# Substitutions in a minibinder against L-rhamnose mutarotase

The target was L-rhamnose mutarotase from Alcaligenaceae.

Target sequence: MKTCMMLDLKDDEQLIQEYECWHRQVWPEVQAQFSEYGVLSIDIYRLGTRLCMVMETDDTCFDAAAFKQAQLSNSRVQEWERLMWCFQAPTPWTPEGEKWVEAHCIYQFSAEY

Starting binder: SIAGLSLEEAVARARAYIEKNRASEEGAREILEAFEALWRVVEAGGSPEEYVRHYARLRELLRKYIGSFEDRMAILRLLSARSAQ

Predicted complex (target, then binder):
């Protein structure tokens, strides 16, 4: 399963530069939880102040509710999320108190291999 | 990454970067006070708002006294290396 999540950054060139620098060395504990819960890949793209995160998950073992609960109960992951909030901002469509918002997929093409 | 640092070890490493960048003794004191304050917020599991405020203060001081972007980031990364308990 592939999902696209949206989030904004604060409109400050230096904060954006720092945000990207933090992602050059994402904490091993954060990445370990991705692997443990069946996250296959994460790519984050930036255009201006808008982020797009593409996440691929293993349909045979990934459970979104279990993953969310694991993140909430992991103190290192929560520390990472607090740090990220220094740079991040909600989009115009982000519900109160939330961060990443799922974008609606409107087209898919898969080449046969 | 550098993991398992005590506050004392992290301060020693931060001071090395501060000295490398020739910050004044007052600048060094201000940076280290802000660094320690943020470290304690992290230890206590402080609110996101509390974290953001202390991070912003430390960032402001680093930009004032530390010219090297890479060294500013190196200091900030020491906070992520604290001993997890």
């Amino acid at each position: 399963m592939k999902t696209c999540m949206m989030l904004d950054l604060k409109d400050d060139e230096q904060l954006i530069q720092e945000y990207e620098c933090w992602h050059r060395q994402v904490w091993p504990e954060v990445q370990a939880q991705f692997s443990e819960y069946g996250v296959l890949s994460i790519d984050i793209y930036r255009l201006g102040t808008r982020l797009c995160m593409v996440m691929e998950t293993d349909d045979t073992c990934f459970d979104a509710a279990a993953f969310k609960q694991a993140q909430l109960s992991n103190s290192r992951v929560q520390e990472w999320e607090r740090l990220m909030w220094c740079f991040q901002a909600p989009t115009p469509w982000t519900p109160e108190g939330e961060k990443w918002v799922e974008a609606h997929c409107i087209y898919q093409f898969s080449a046969e291999y | 990454s550098i993991a398992g640092l005590s506050l004392e070890e992290a301060v020693a490493r931060a001071r090395a970067y501060i000295e490398k960048n020739r910050a004044s003794e007052e600048g060094a004191r201000e940076i280290l006070e802000a660094f320690e304050a943020l470290w304690r917020v992290v230890e206590a599991g402080g609110s996101p708002e509390e974290y953001v405020r202390h991070y912003a203060r430390l960032r402001e001081l680093l930009r004032k006294y530390i010219g090297s972007f890479e060294d500013r980031m190196a200091i900030l990364r020491l906070l992520s290396a604290r001993s997890a308990q």

Every structure and outcome here reflects a computational prediction of the interface, and none was measured in a laboratory.

## 1. R59Y and F69Y

Binder R59, in helix 3, lay against target L15 and formed a salt bridge with E18. Binder F69, in helix 4, rested on target Q17, E18 and C21. With R59Y and F69Y, the binder was predicted to grip the target far worse than the starting design, which remained the baseline. The variant could not be placed reliably, so contacts offered no explanation and neither tyrosine could be singled out.

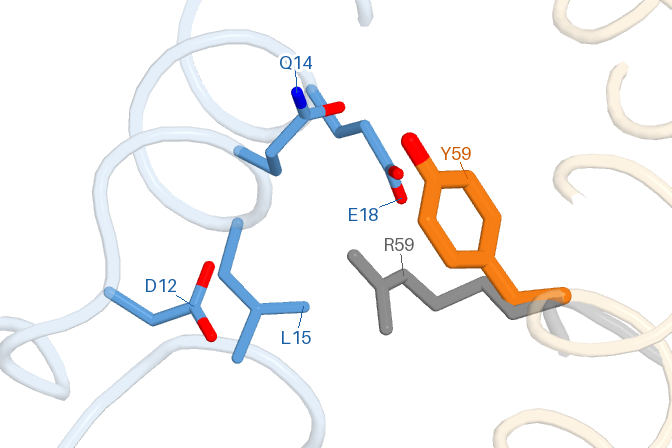
R59Y near target D12, Q14, L15 and E18, with the variant laid onto the earlier pose and the old side chain gray, the new one orange and target residues blue. The close-ups each come from a single predicted structure, whose polar contacts are dashed; the discussion ignores those that don't recur across predictions.

## 2. H54Y and F69S

Binder H54, in helix 3, had no lasting contact with the target, while F69 covered target Q17, E18 and C21. The H54Y/F69S variant was computed to be less able to bind than the baseline and was dropped. Neither new residue held a contact. Binder Y55 gained a hydrogen bond to target E18, but binder P48 left target R82. Losing the aromatic surface at 69 was a plausible cause, though it was not tested alone.

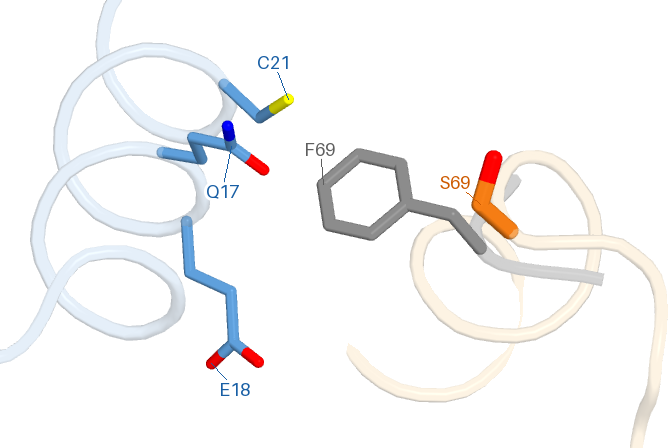
F69S beside target Q17, E18 and C21.

## 3. R77K

Binder R77, in helix 4, hydrogen-bonded to the backbone of target C21 and leaned on W22 and Q25. The modelled complex bearing R77K was likely no different in tightness from the baseline, which was kept. Lysine preserved the backbone bond and the W22 contact, trading Q25 for C21. Either long, positive side chain seemed able to reach that carbonyl.

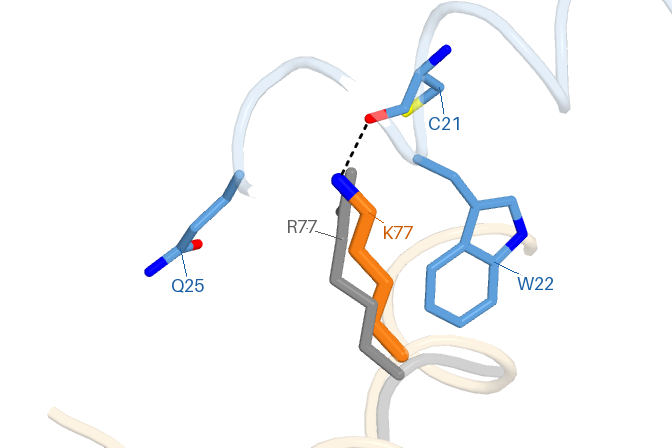
R77K with target C21, W22 and Q25.

## 4. R59A and L79I

Binder R59 contacted target L15 and paired with E18, while binder L79, in helix 4, only grazed target E79. With R59A and L79I in place, the binder was predicted to outbind the baseline, and both substitutions were carried forward.

A59 just brushed target E18, and I79 made no steady contact. Target E18 instead took a hydrogen bond from binder Y55 and a salt bridge from binder R63. Binder P48 gained target W85, while binder Y51 lost C86 and binder L76 loosened from W22. Removing the long arginine may have let its neighbors reach E18, but a contribution from L79I could not be excluded.

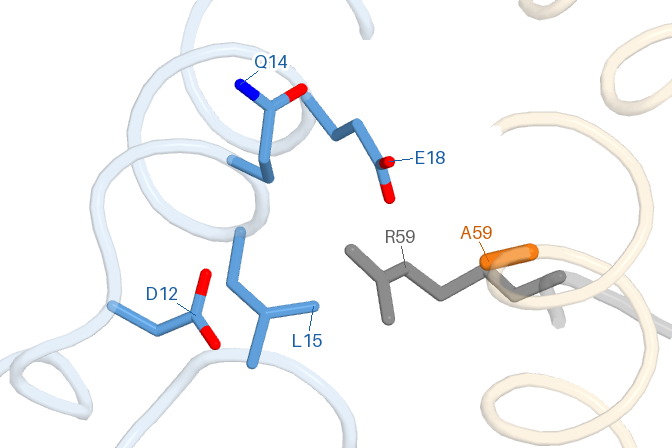
R59A among target D12, Q14, L15 and E18.

## 5. Y55L

Binder Y55, in helix 3, hydrogen-bonded to target E18 and W22 and set its ring against L83, C86 and F87. With Y55L, binding dropped sharply, per the model, and the baseline stood. No dependable binding arrangement emerged. Leucine is hydrophobic but shorter and has no hydroxyl, so it presumably could not span the nonpolar patch and its polar partners.

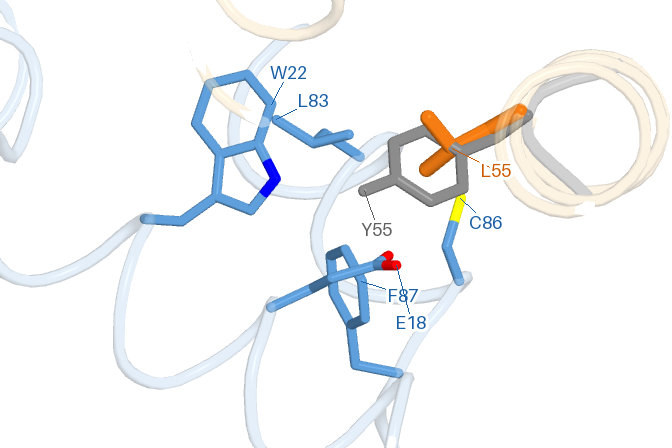
Y55L with target E18, W22, L83, C86 and F87, the variant laid onto the earlier pose.

## 6. A59D and S80W

Binder A59 lightly touched target E18. Binder S80, in helix 4, sat against target W22 and W27 and made a backbone hydrogen bond to target R76. For the A59D/S80W variant, predicted affinity fell far below the baseline, and the design was discarded.

The binder shifted. D59 paired with target R76 but lay near the like-charged target E79, and W80 landed on target L83 and C86. The bonds from binder Y55, R63 and K77's precursor R77 to target W22, E18 and the C21 backbone, respectively, were lost. An acid beside E18, a bulky ring in serine's place, or both might have displaced it.

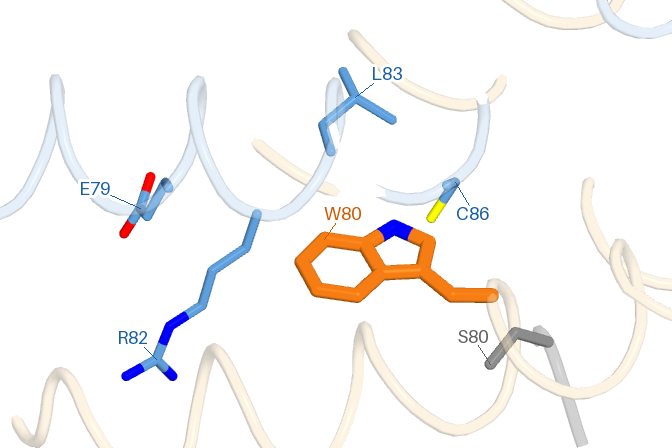
S80W with target E79, R82, L83 and C86, the old binder laid onto the new pose.

## 7. M73Q and R82E

Binder M73, in helix 4, nestled against target E18, C21 and W22. Binder R82, in the loop beyond, formed a salt bridge with target E79. With M73Q and R82E, the modelled grip was much weaker, so the baseline was unchanged. The binder's placement was too uncertain to read contacts from. Glutamine made a nonpolar contact polar and glutamate reversed a paired charge, and either could have been responsible.

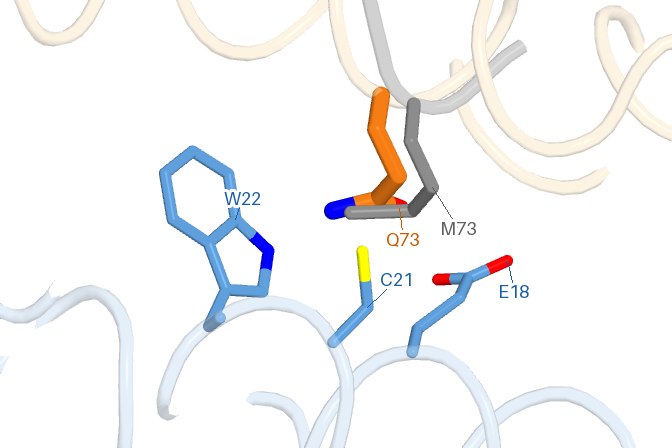
M73Q near target E18, C21 and W22.

## 8. E70N and L76K

In helix 4, binder E70 formed a salt bridge with target R24, and binder L76 skimmed target W22. The E70N/L76K variant was expected to be far less able to bind and was not kept. It adopted a different pose, with N70 free of lasting contacts and K76 paired with target D12. That salt bridge apparently did not make up for the original arrangement.

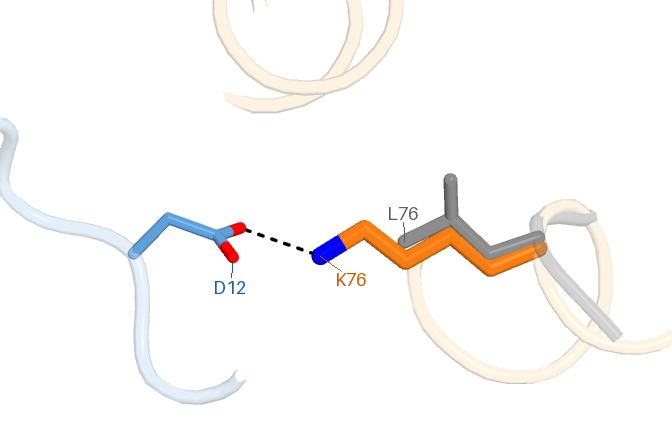
L76K with target D12, the old binder laid onto the new pose.

## 9. E70P

Binder E70, early in helix 4, paired with target R24. The complex bearing E70P was predicted to be about as tight as the baseline, which stayed in place. Proline made no steady target contact, so the salt bridge appeared dispensable. This cast suspicion on L76K in design 8, although N70 was never examined alone.

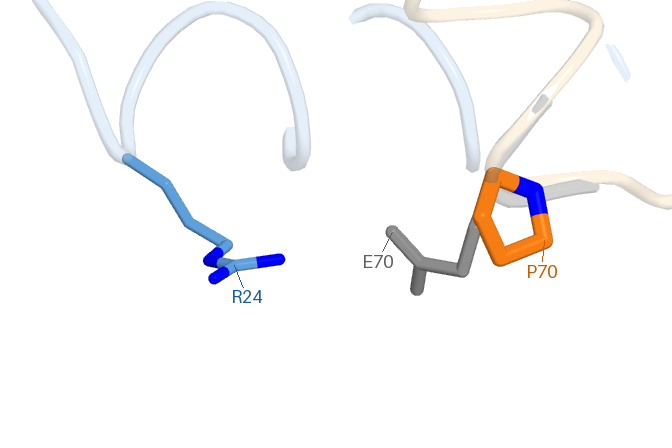
E70P near target R24.

## 10. Y51F and L76F

Binder Y51, in helix 3, rested against target R82, and binder L76 made glancing contact with target W22. With Y51F and L76F in place, the binder appeared in the model to underperform the baseline, and both were dropped. F51 touched target R82 and L83, and F76 settled against target W22. The added nonpolar contact did not explain the decline, and the two substitutions were not separated.

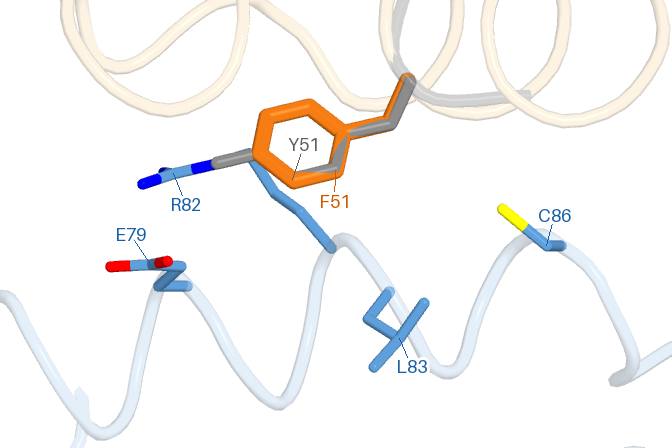
Y51F with target E79, R82, L83 and C86.

## 11. F69Y

Binder F69 lay across target Q17, E18 and C21. With F69Y alone, computed binding dropped steeply, and the baseline was retained. Y69 kept Q17 and C21 but lost E18. Binder G46 also lost its backbone hydrogen bond to target R82, and binder R77 left target Q25. The site seemed to accommodate the added hydroxyl poorly, which could also have accounted for design 1.

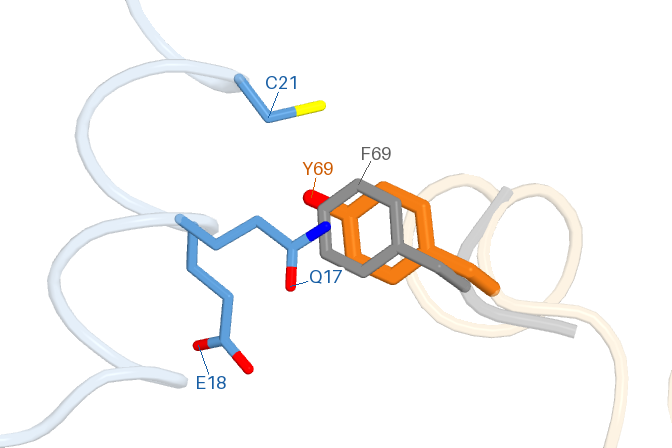
F69Y beside target Q17, E18 and C21.

## 12. P48E and R77K

Binder P48, early in helix 3, contacted target R82 and W85. Binder R77 bonded to the target C21 backbone and touched W22 and Q25. For the P48E/R77K variant, predicted affinity rose, and it became the baseline.

E48 kept both of proline's contacts and added a salt bridge to target K99, while K77 behaved as in design 3. Because R77K had been neutral there, the new charge pair was the likelier source of the gain, though P48E was not tested by itself.

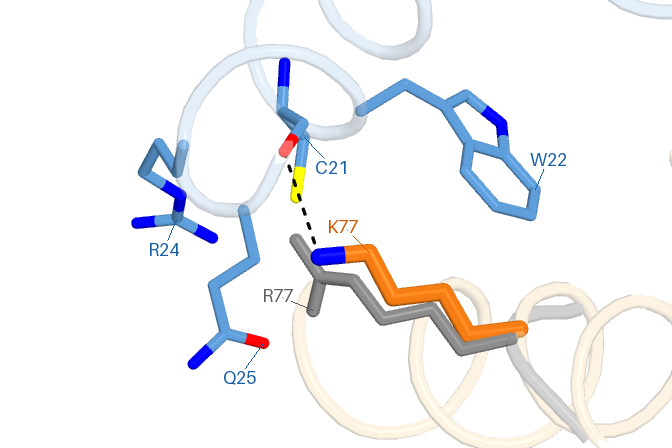
R77K with target C21, W22, R24 and Q25.

## 13. A59S

Binder A59 made only marginal contact with target E18. With A59S, the binder was predicted to grip better, and serine joined the baseline. S59 hydrogen-bonded to target E18, binder R63 moved its salt bridge from E18 to target D12, and binder R72 gained a hydrogen bond to target Q14. A small donor probably satisfied E18 without crowding it, freeing R63 for another partner.

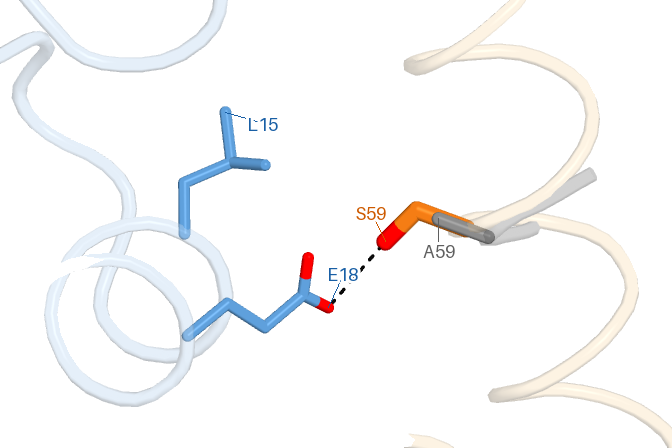
A59S near target L15 and E18.

## 14. M73L and L76M

Binder M73 contacted target E18, C21 and W22, and binder L76 now lay against target E18. The M73L/L76M variant was modelled as less able to bind and was set aside. L73 reached only target C21, and M76 scarcely met W22. Binder S59 lost its bond to E18, and binder K77 lost its hold on C21. Branched leucine may have lacked methionine's reach at 73, but L76M could also have mattered.

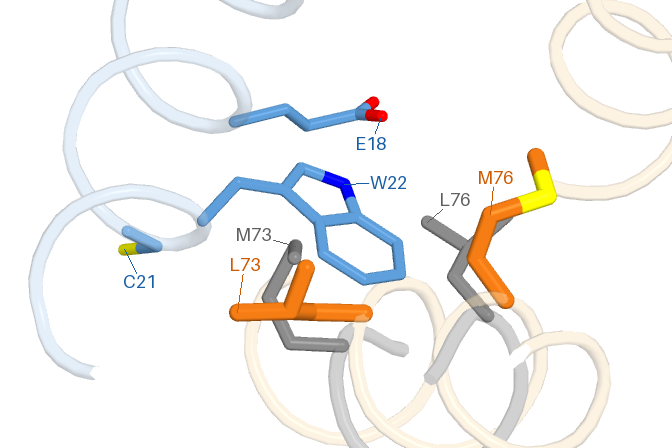
M73L and L76M with target E18, C21 and W22.

## 15. E48R and M73Q

Binder E48 touched target R82 and W85 and paired with K99, while M73 met target E18, C21 and W22. The complex bearing E48R and M73Q was likely far looser, by prediction, and the baseline held. R48 retained only W85 and Q73 only C21, although binder V42 gained contact with target E79. Arginine probably suited the positive R82 and K99 poorly, but the thinner contact at 73 was an equally possible cause.

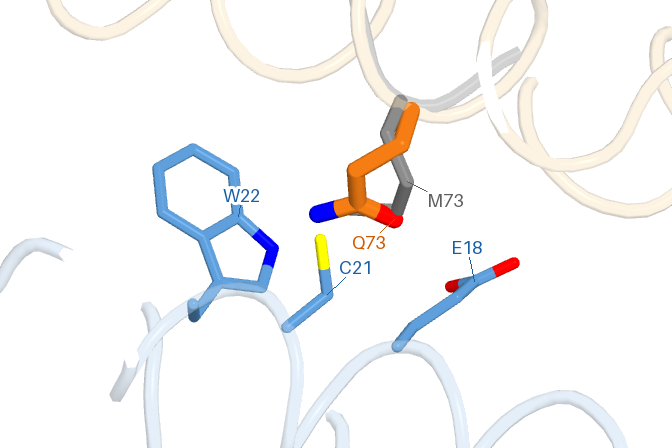
M73Q with target E18, C21 and W22.

## 16. Y55R

Binder Y55 hydrogen-bonded to target E18 and W22 and touched W22, L83, C86 and F87. With Y55R in place, the binder was expected to fall far short of the baseline, and the substitution was rejected.

R55 formed a salt bridge with E18 and kept L83 and C86, but lost W22 and F87. Binder Y51 gained target C86 and binder R63 bonded to target Q14, while binder G46, S59 and K77 lost their hydrogen bonds. As with leucine, the missing phenol ring seemed decisive, and a charge pair did not replace it.

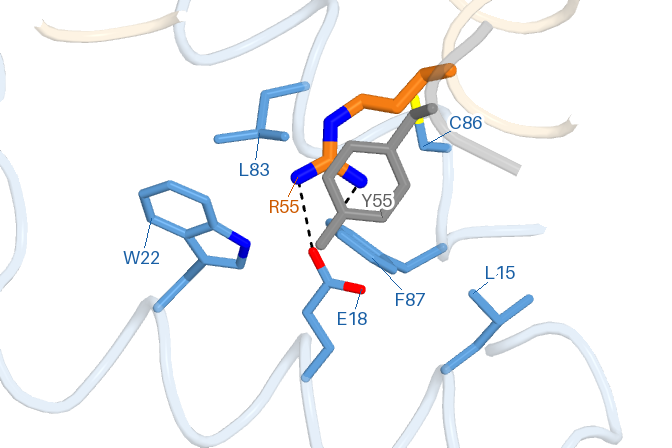
Y55R among target L15, E18, W22, L83, C86 and F87.

## 17. E48R and Y55M

Binder E48 engaged target R82, W85 and K99, and Y55 linked target E18 and W22 to L83, C86 and F87. With E48R and Y55M, binding fell greatly, per the model, and neither was kept. R48 again touched only W85, and M55 only L83 and C86. This fitted the other replacements of Y55, though the charge reversal at 48 may have shared the blame.

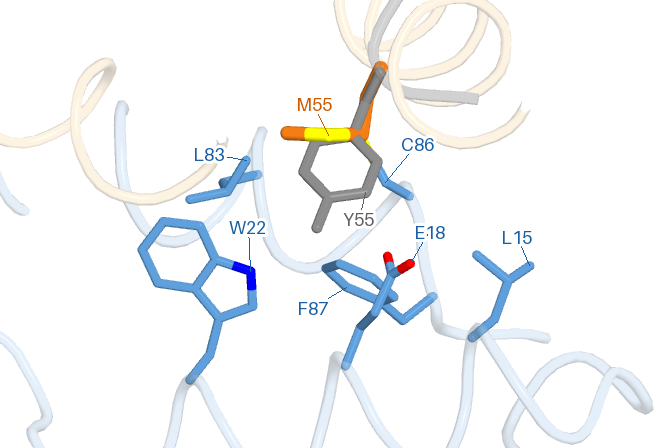
Y55M among target L15, E18, W22, L83, C86 and F87.

## The final design and the target's preferences

Design 13 was the best overall, differing from the start by P48E, R59S, R77K and L79I. It was predicted to bind far better than the starting binder, with a confidently modelled interface.

Final binder: SIAGLSLEEAVARARAYIEKNRASEEGAREILEAFEALWRVVEAGGSEEEYVRHYARLSELLRKYIGSFEDRMAILKLISARSAQ

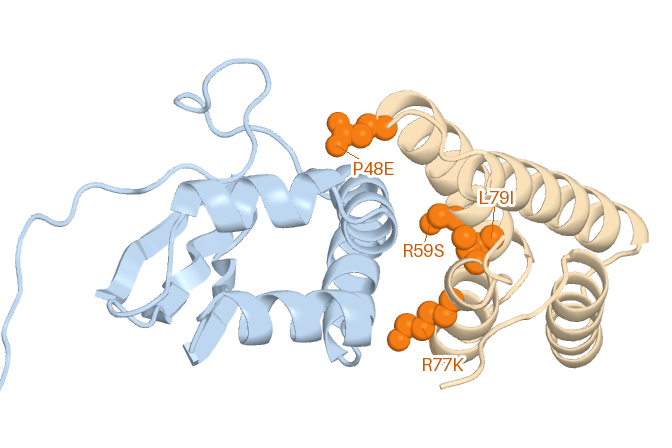
The whole final complex, with the target pale blue, the binder pale orange and side chains that differ from the start as orange spheres.

The predictions favored an interface carried by binder helices 3 and 4. The clearest preferences were tyrosine at 55, joining target E18 and W22 to the L83, C86 and F87 patch, and phenylalanine at 69, over target Q17, E18 and C21. A small hydrogen-bond donor at 59 suited target E18, and either lysine or arginine at 77 served the target C21 backbone. Paired substitutions suggested, less firmly, an acid at 48 near target K99 and methionine at 73 against target C21 and W22. The salt bridge from binder position 70 appeared optional.

The predictions argued against non-aromatic replacements at 55 and an added hydroxyl at 69. Designs with arginine at 48, aspartate at 59, glutamine at 73, lysine at 76, tryptophan at 80 or glutamate at 82 also fared poorly, though always with a second substitution. New salt bridges accompanied predicted gains only when the aromatic contacts and the overall pose were preserved.